Nanobody variants against a clostridial FeoA-like protein

The target is the ferrous iron transporter FeoA-like domain-containing protein from Clostridia.

Target sequence: MQALSTAAPGKVYTIKWMFGLPEVLDIIRNCQIEEGSEIRVFEKFNGGLIIGNKHKRIAISDDAAARIQV

Starting nanobody, numbered sequentially along the chain: QVQLVESGGGLVQAGGSLRLSCAASGLTLEDHNAAWFRRAPGKEREFVAAISWDGSFTYYADSVKGRFTISRDHAKNTVSLQMNSLRPEDTAVYYCAAGWKLKGFFFIEPDDYRYWGQGTRVTVSA

Modelled complex:
């Protein structure tokens, strides 16, 4: 188990749990980026990551990624 | 009542620079993540750059990294795109968009943005 902020680009992970503001997380969960789901890390850039599934990609900051365990 | 208005487009030679501006009325941009998208002739709208509501988090499409800079000015209620080292491939209509106020996240797909400007045309000649 590791923080998403330390994940490798090109790899697939299963989200174990997420911390954050409930209203923000609910919006993200509506994109099927949620506990128990698989996500791919498409890219790491200075300050964040691009993650997603086959339906949706989002940008996530390093700070927010540190609060997600995969 | 909500209006986003882009300005600063035009014709420029390859290697040149332009600065686009997006002014909002009826909407306080400080409450929104903001983005620029573009549509080249015959192509779908594509992501260019985004900036978080508080300005602390930015992301750029690979095709523009190192050449374009997104910024925001809360006092003027504007978002800007500085475009340097322009190439003919940058020719497109550029759109300003405003989306969700999400700490630590923003969307990079057009369908997730609620408010849109009418666009400003940028033409880069060889």
């Amino acid at each position: 188990m590791q923080a998403l902020s330390t994940a490798a680009p090109g790899k697939v992970y299963t989200i174990k749990w997420m911390f954050g503001l409930p209203e923000v997380l609910d919006i993200i969960r509506n994109c099927q980026i949620e506990e128990g789901s698989e996500i791919r890390v498409f890219e790491k850039f200075n300050g964040g990551l691009i993650i997603g599934n086959k339906h949706k990609r989002i940008a996530i900051s390093d700070d927010a990624a540190a609060r997600i365990q995969v | 009542q909500v209006q986003l208005v882009e300005s600063g487009g035009g014709l420029v030679q390859a290697g040149g620079s332009l600065r686009l501006s997006c002014a909002a009325s009826g909407l306080t941009l400080e409450d929104h993540n903001a983005a620029w998208f573009r549509r080249a002739p015959g192509k779908e709208r594509e992501f260019v750059a985004a900036i978080s509501w508080d300005g602390s988090f930015t992301y750029y499409a690979d095709s523009v990294k190192g050449r374009f800079t997104i910024s925001r000015d809360h006092a003027k209620n504007t978002v800007s795109l500085q475009m340097n080292s322009l190439r003919p491939e940058d020719t497109a209509v550029y759109y300003c968009a405003a989306g969700w106020k999400l700490k630590g996240f923003f969307f990079i797909e057009p369908d997730d943005y609620r408010y849109w400007g009418q666009g400003t045309r940028v033409t880069v000649s060889a």

All structures and binding effects described here come from computation rather than measurement.

1. Would p.Leu102Tyr with p.Phe105Ile, both in CDR3, make the starting binder better? Probably not; predicted binding is far worse. Tyr102 keeps the target's Ile27 but loses its Val24. Ile105 still meets target Val24 and Ile28 but, unlike phenylalanine, misses Ile58, Ile60 and Ala64. Poorer coverage of this hydrophobic surface is a likely cause, though neither mutation is isolated. The starting design remains the parent sequence, the best so far and the base for the next round.

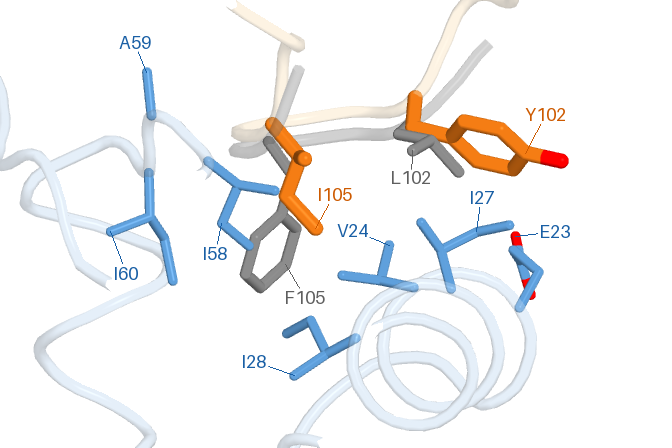
The p.Leu102Tyr and p.Phe105Ile sites, with old side chains gray, new ones orange and target residues, including Val24, Ile27 and Ile58, blue. Here and below, any dashes link polar atoms that lie close in one sampled model; only those that persist from model to model count as bonds in the text.

2. Is it true that p.Tyr59Phe in CDR2 with p.Ile108Val in CDR3 would leave binding unaffected? No, binding is predicted to drop. Lacking a hydroxyl, Phe59 cannot hydrogen-bond to target Glu43, although its ring still lies against Phe45 and Ile50. The shorter Val108 keeps target Arg57 but loses Ile50. From this pair alone, either loss could be responsible.

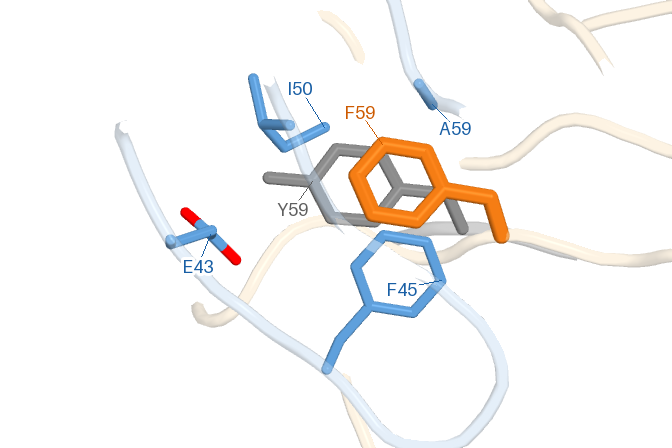
The p.Tyr59Phe site with target Glu43, Phe45, Ile50 and Ala59.

3. Is p.Phe105Trp bad news for binding? No, good news: predicted binding rises. The indole keeps the target's Ile28, Ile58 and Ile60, and trades Val24 and Ala64 for Ile51 and Ile68. A larger aromatic side chain seems to suit this isoleucine-rich pocket between helix and strands. Trp105 joins the parent sequence.

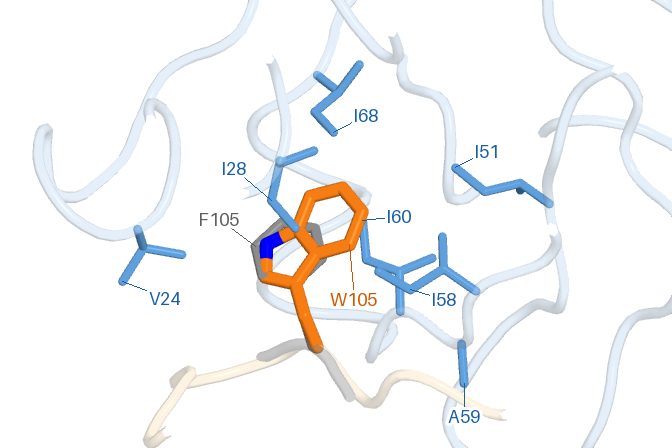
The p.Phe105Trp site with target Ile28, Ile51, Ile58, Ile60 and Ile68.

4. Does p.Trp105Ile weaken the interaction with the target? Yes, the modelled interaction weakens. Ile105 touches target Val24, Ile28 and Ile58 but falls short of Ile51, Ile60 and Ile68, and nearby the binder's Leu102 loses target Val24. Hydrophobicity alone appears insufficient here, as a short branched chain cannot fill the space of a broad ring.

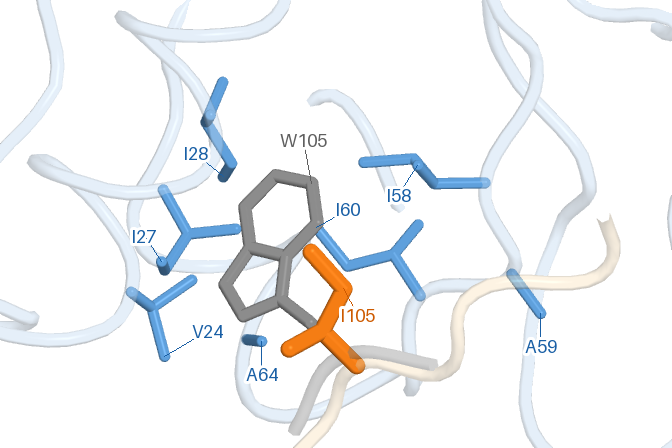
The p.Trp105Ile site with target Val24, Ile28, Ile58 and Ile60.

5. Would p.Leu102Ser improve the binder? Probably not; it looks far worse in the prediction. Leu102 rests on Val24 and Ile27 of the target helix, whereas the small, polar serine makes no lasting contact. The binder's Trp105 also loses target Ile51 and Ile68. Gains elsewhere, including a salt bridge from binder Glu109 to target Arg57, do not compensate. Leucine may both cover the helix and help seat the loop.

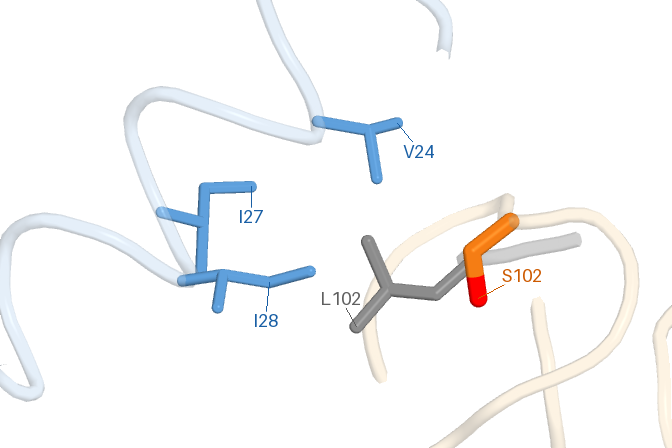
The p.Leu102Ser site with target Val24, Ile27 and Ile28.

6. Is it true that combining p.Leu102Ser and p.Trp105Ile would leave binding unchanged? No, computed binding falls sharply. Ser102 only grazes target Ile27, and Ile105 misses target Ile51 and Ile68. The binder's Trp100 and Phe107 lose target Ile27 and Cys31, respectively. Each mutation is unfavorable alone, and neither rescues the other.

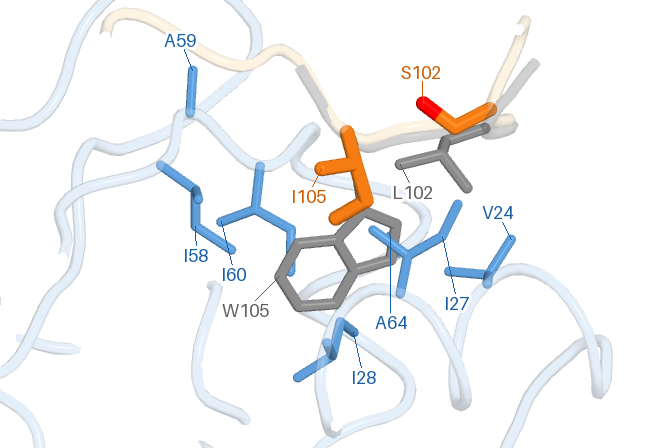
The p.Leu102Ser and p.Trp105Ile sites with target Val24, Ile27, Ile28 and Ile60.

7. Is p.Ile108Val on its own bad news? No, the prediction is about neutral. One carbon shorter, valine gives up target Ile50 while staying against Arg57, so the Ile50 contact seems dispensable. This points toward p.Tyr59Phe as the costlier mutation in round 2, although the parent sequence differs. Ile108 is retained.

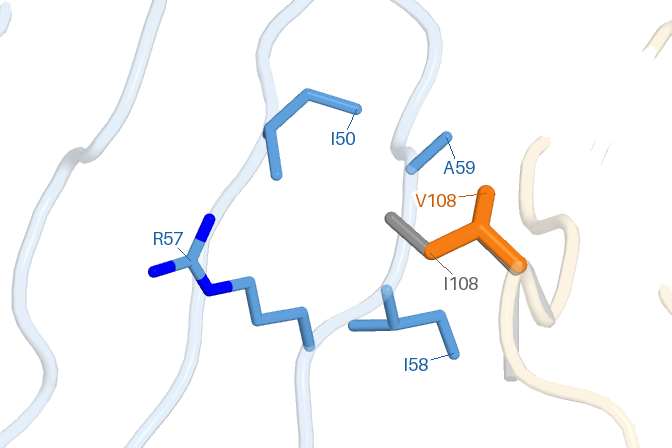
The p.Ile108Val site with target Ile50 and Arg57.

8. Does p.Tyr59Trp together with p.Glu109Tyr in CDR3 weaken the interaction? Yes, it is predicted to weaken greatly. Trp59 keeps target Phe45 but loses Ile50 and the hydrogen bond to Glu43. Glu109 lies against target Lys56 and hydrogen-bonds to the Arg57 backbone, whereas Tyr109 simply leans on Arg57. Losing these polar links, along with a negative charge beside basic residues, plausibly explains the decline.

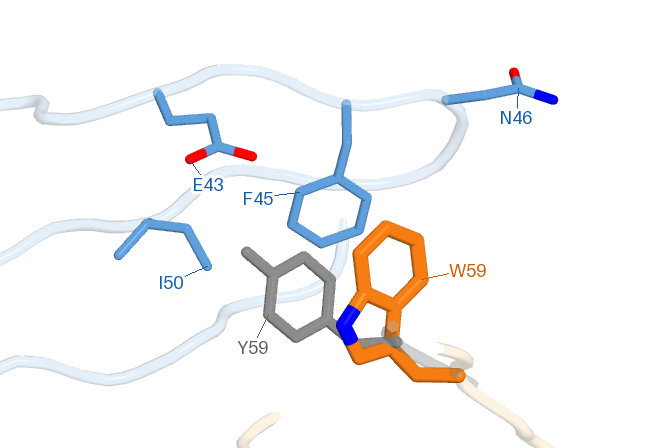
The p.Tyr59Trp site with target Glu43, Phe45 and Ile50.

9. Would p.Phe57Trp in CDR2 with p.Gly104Val in CDR3 make a better binder? Probably not; the computed result is far worse. In the parent sequence, Phe57 contacts target Phe45, Ile60 and Ser61, and Gly104 forms a backbone-to-backbone hydrogen bond with that serine. The variant cannot be placed reliably, so its contacts are unknown. Added bulk may crowd this region, or valine may resist a backbone shape that glycine allows.

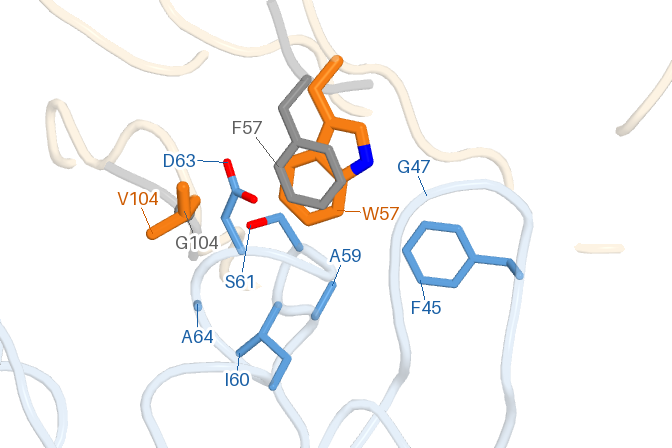
The p.Phe57Trp and p.Gly104Val sites with target Phe45, Ile60 and Ser61.

10. Is it true that p.Trp105Tyr would leave binding unaffected? Yes, predicted binding is essentially the same. Tyr105 keeps target Ile28, Ile58 and Ile60, and meets Val24 and Ala64 in place of Ile51 and Ile68. The pocket thus seems to accept either large aromatic residue. Phenylalanine has the same partners as tyrosine, so contacts alone do not explain why only phenylalanine trails tryptophan. Trp105 stays.

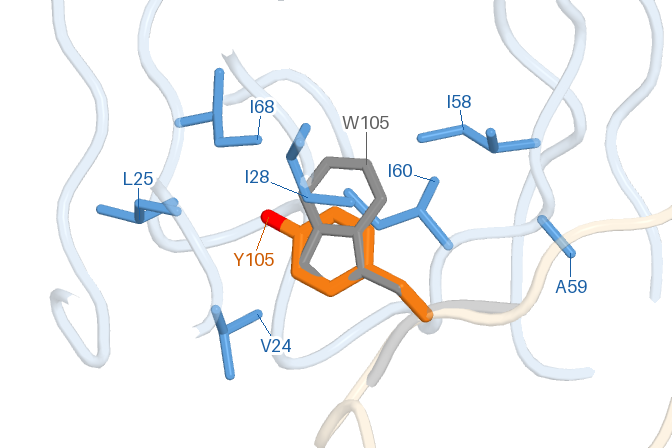
The p.Trp105Tyr site with target Val24, Ile28, Ile58 and Ile60.

11. Is p.Phe57Asp with p.Phe106Leu in CDR3 bad news for binding? No, very good news: predicted binding rises greatly. Asp57 gives up the ring's packing and only brushes target Ser61. Leu106 keeps the backbone hydrogen bond with target Ala59 but no longer packs against it, while the binder's Tyr59 now does. These contacts do not explain the gain, and neither mutation can take sole credit. Both enter the parent sequence.

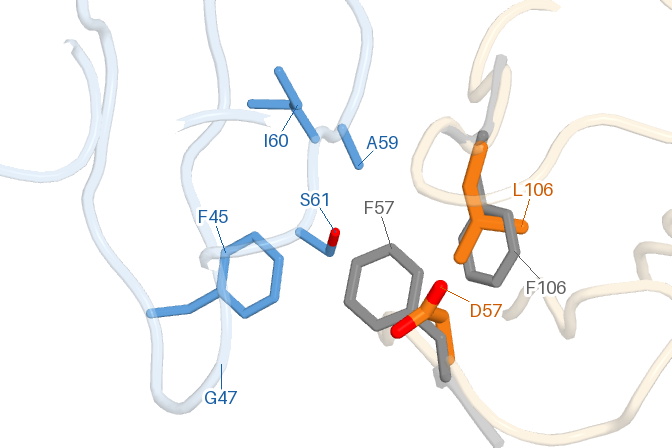
The p.Phe57Asp and p.Phe106Leu sites with target Phe45, Ala59 and Ser61.

12. Does p.Gly104Tyr with p.Trp105Asp weaken the interaction? Yes, severely, according to the prediction. No dependable bound arrangement emerges. In the parent sequence, Gly104 bonds to the target's Ser61 backbone, and Trp105 sits among the target's isoleucines and Met18. Burying a charged aspartate there is probably costly, and tyrosine may not fit where glycine does.

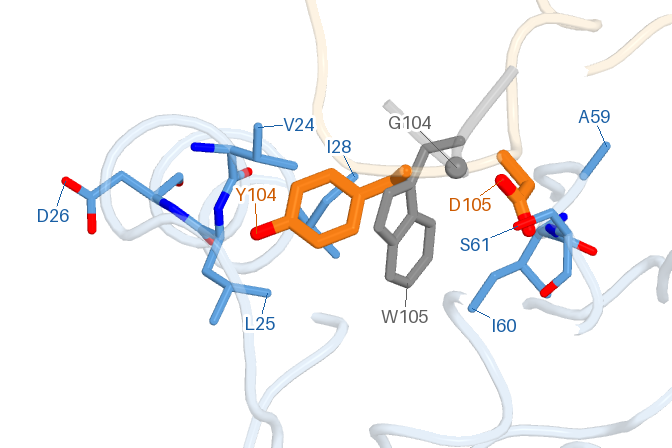
The p.Gly104Tyr and p.Trp105Asp variant laid onto the parent sequence's pose, with target Ile28, Ile60 and Ser61.

13. Would p.Trp105Ile with p.Phe107Pro make the binder better? Probably not; it is predicted to be far worse. Phe107, in CDR3, spans the target's helical Ile27 and Cys31 and its strand residues Lys56 and Ile58. The variant lacks both this ring and the pocket-filling indole, and its position on the target is uncertain. Lost hydrophobic bulk is a likely cause, and proline may also distort the loop.

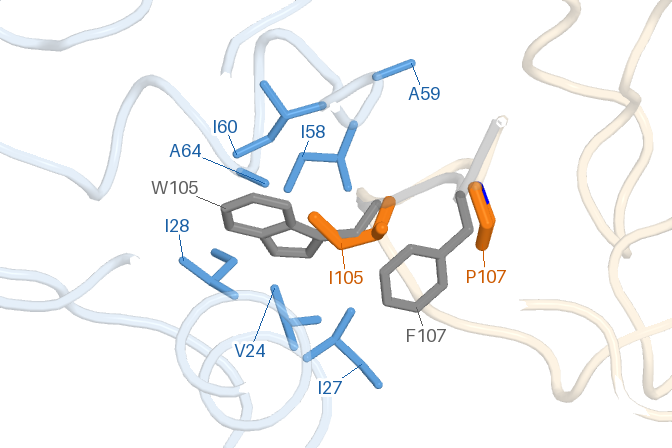
The p.Trp105Ile and p.Phe107Pro sites with target Ile27, Ile28 and Ile58.

14. Is it true that p.Trp105Leu with p.Leu106Phe would make no difference? No, modelled binding drops steeply. Leu105 retains only Ile28 and Ile58 of the target pocket, while Phe106 preserves the backbone bond to target Ala59. The binder's Leu102 and Phe107 lose target Val24 and Cys31, respectively. An underfilled pocket would fit round 4, but the return to Phe106 may contribute.

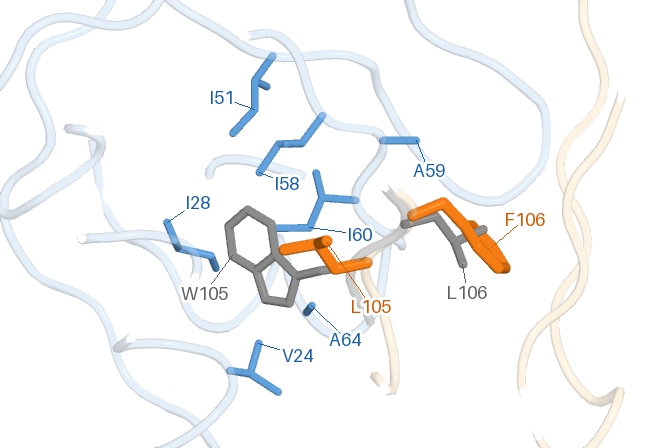
The p.Trp105Leu and p.Leu106Phe sites with target Ile28, Ile51, Ile58 and Ala59.

15. Does p.Leu106Phe with p.Ile108Thr spell trouble? Yes, predicted binding suffers badly. The backbone bond at binder position 106 survives, but Thr108 loses target Ile50 and scarcely reaches Arg57. Target Glu43 also loses its hydrogen bond with binder Tyr59 and its salt bridge with binder Lys65. Since similarly sized valine is tolerated at 108, threonine's polarity may matter, though its effect cannot be separated from that of Phe106.

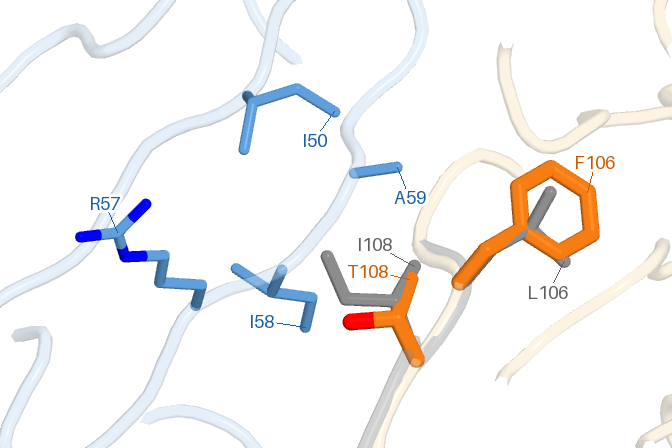
The p.Leu106Phe and p.Ile108Thr sites with target Ile50, Arg57 and Ala59.

16. Does p.Trp105Ile with p.Phe107Asn weaken the interaction? Yes, a large loss is predicted. As in round 13, the model settles on no trustworthy placement. Asparagine lacks proline's backbone restriction, which suggests that the shared problem is removing both aromatic side chains from the hydrophobic surface around target Ile27, Ile28 and Ile58.

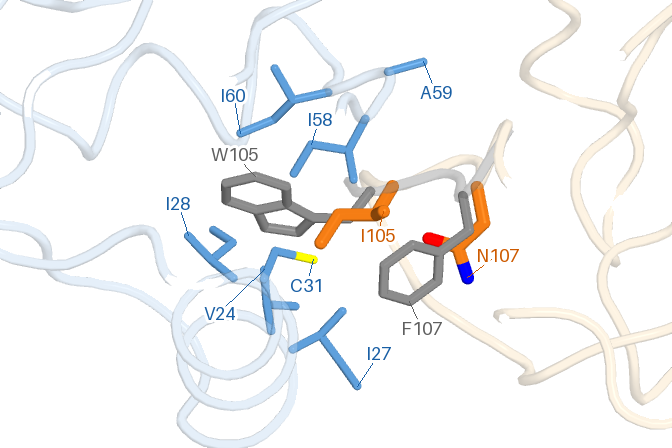
The p.Trp105Ile and p.Phe107Asn sites with target Ile27, Ile28, Cys31 and Ile58.

17. Would p.Asp57Phe with p.Lys103Leu in CDR3 improve the binder? Probably, yes; computed binding improves. Where aspartate only skims target Ser61, Phe57 lies against Phe45, Ala59, Ile60 and Ser61. Binder position 103 hardly meets target Val24 as either lysine or leucine. Restored ring packing is a plausible reason, but removing the lysine's charge could also matter. Both mutations join the parent sequence.

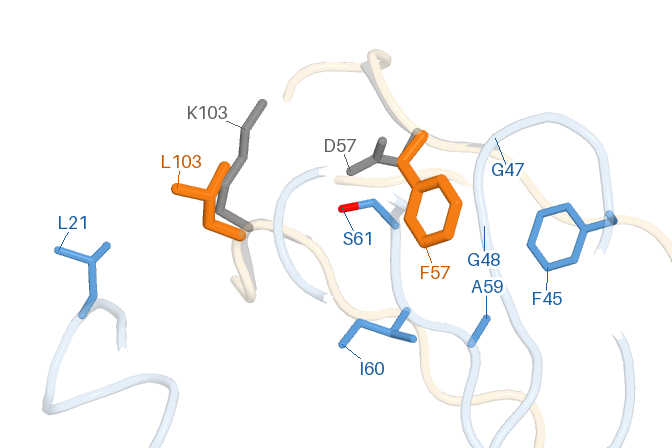
The p.Asp57Phe and p.Lys103Leu sites with target Leu21, Phe45, Ile60 and Ser61.

18. Is it true that p.Tyr59Val with p.Phe107Leu would leave binding unaffected? No, binding is expected to drop. Val59 keeps target Phe45, Ile50 and Ala59 but loses Glu43, hydrogen bond included. Leu107 holds target Ile58 while losing Ile27, Cys31 and Lys56. Both replacements are hydrophobic, so the missing hydroxyl, the shorter reach or both may be responsible. Neither is kept.

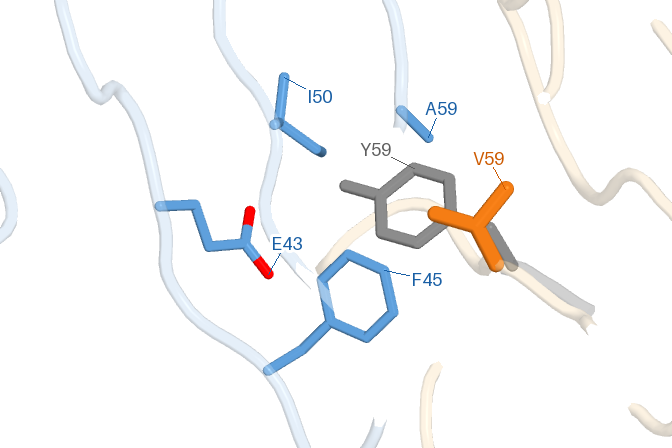
The p.Tyr59Val site with target Glu43, Phe45, Ile50 and Ala59.

The best design overall comes from round 17. It differs from the start by p.Lys103Leu, p.Phe105Trp and p.Phe106Leu, is predicted to bind far better, and has a confidently modelled interface.

Final sequence: QVQLVESGGGLVQAGGSLRLSCAASGLTLEDHNAAWFRRAPGKEREFVAAISWDGSFTYYADSVKGRFTISRDHAKNTVSLQMNSLRPEDTAVYYCAAGWKLLGWLFIEPDDYRYWGQGTRVTVSA

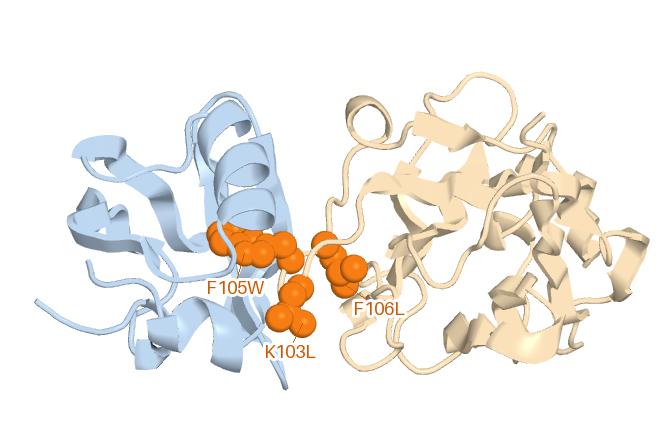
The whole final complex, with the target pale blue, the binder pale orange and side chains that differ from the start as orange spheres.

Against this target, the predictions favor a CDR3 that covers the hydrophobic surface between helix and strands. That means a large aromatic residue, tryptophan or tyrosine, at binder position 105, flanked by Trp100 and Leu102 on the target helix and Phe107 bridging helix and strand. Binder Gly104 and Leu106 supply backbone hydrogen bonds to target Ser61 and Ala59, and position 108 accepts isoleucine or valine. Leucines at 103 and 106 belong to the best design, though neither is tested alone.

Around this core, the predictions favor binder Tyr59 for its ring and its hydrogen bond to target Glu43. The best design also places acidic Glu109 and Asp112 beside target Lys56, and Phe57 against target Phe45, although an improved variant carries aspartate at 57. The clearest things to avoid are serine at binder position 102 and a smaller aliphatic residue at 105. Paired mutations also argue against bulk at 104, charge at 105, threonine at 108 and replacing Tyr59 or Phe107.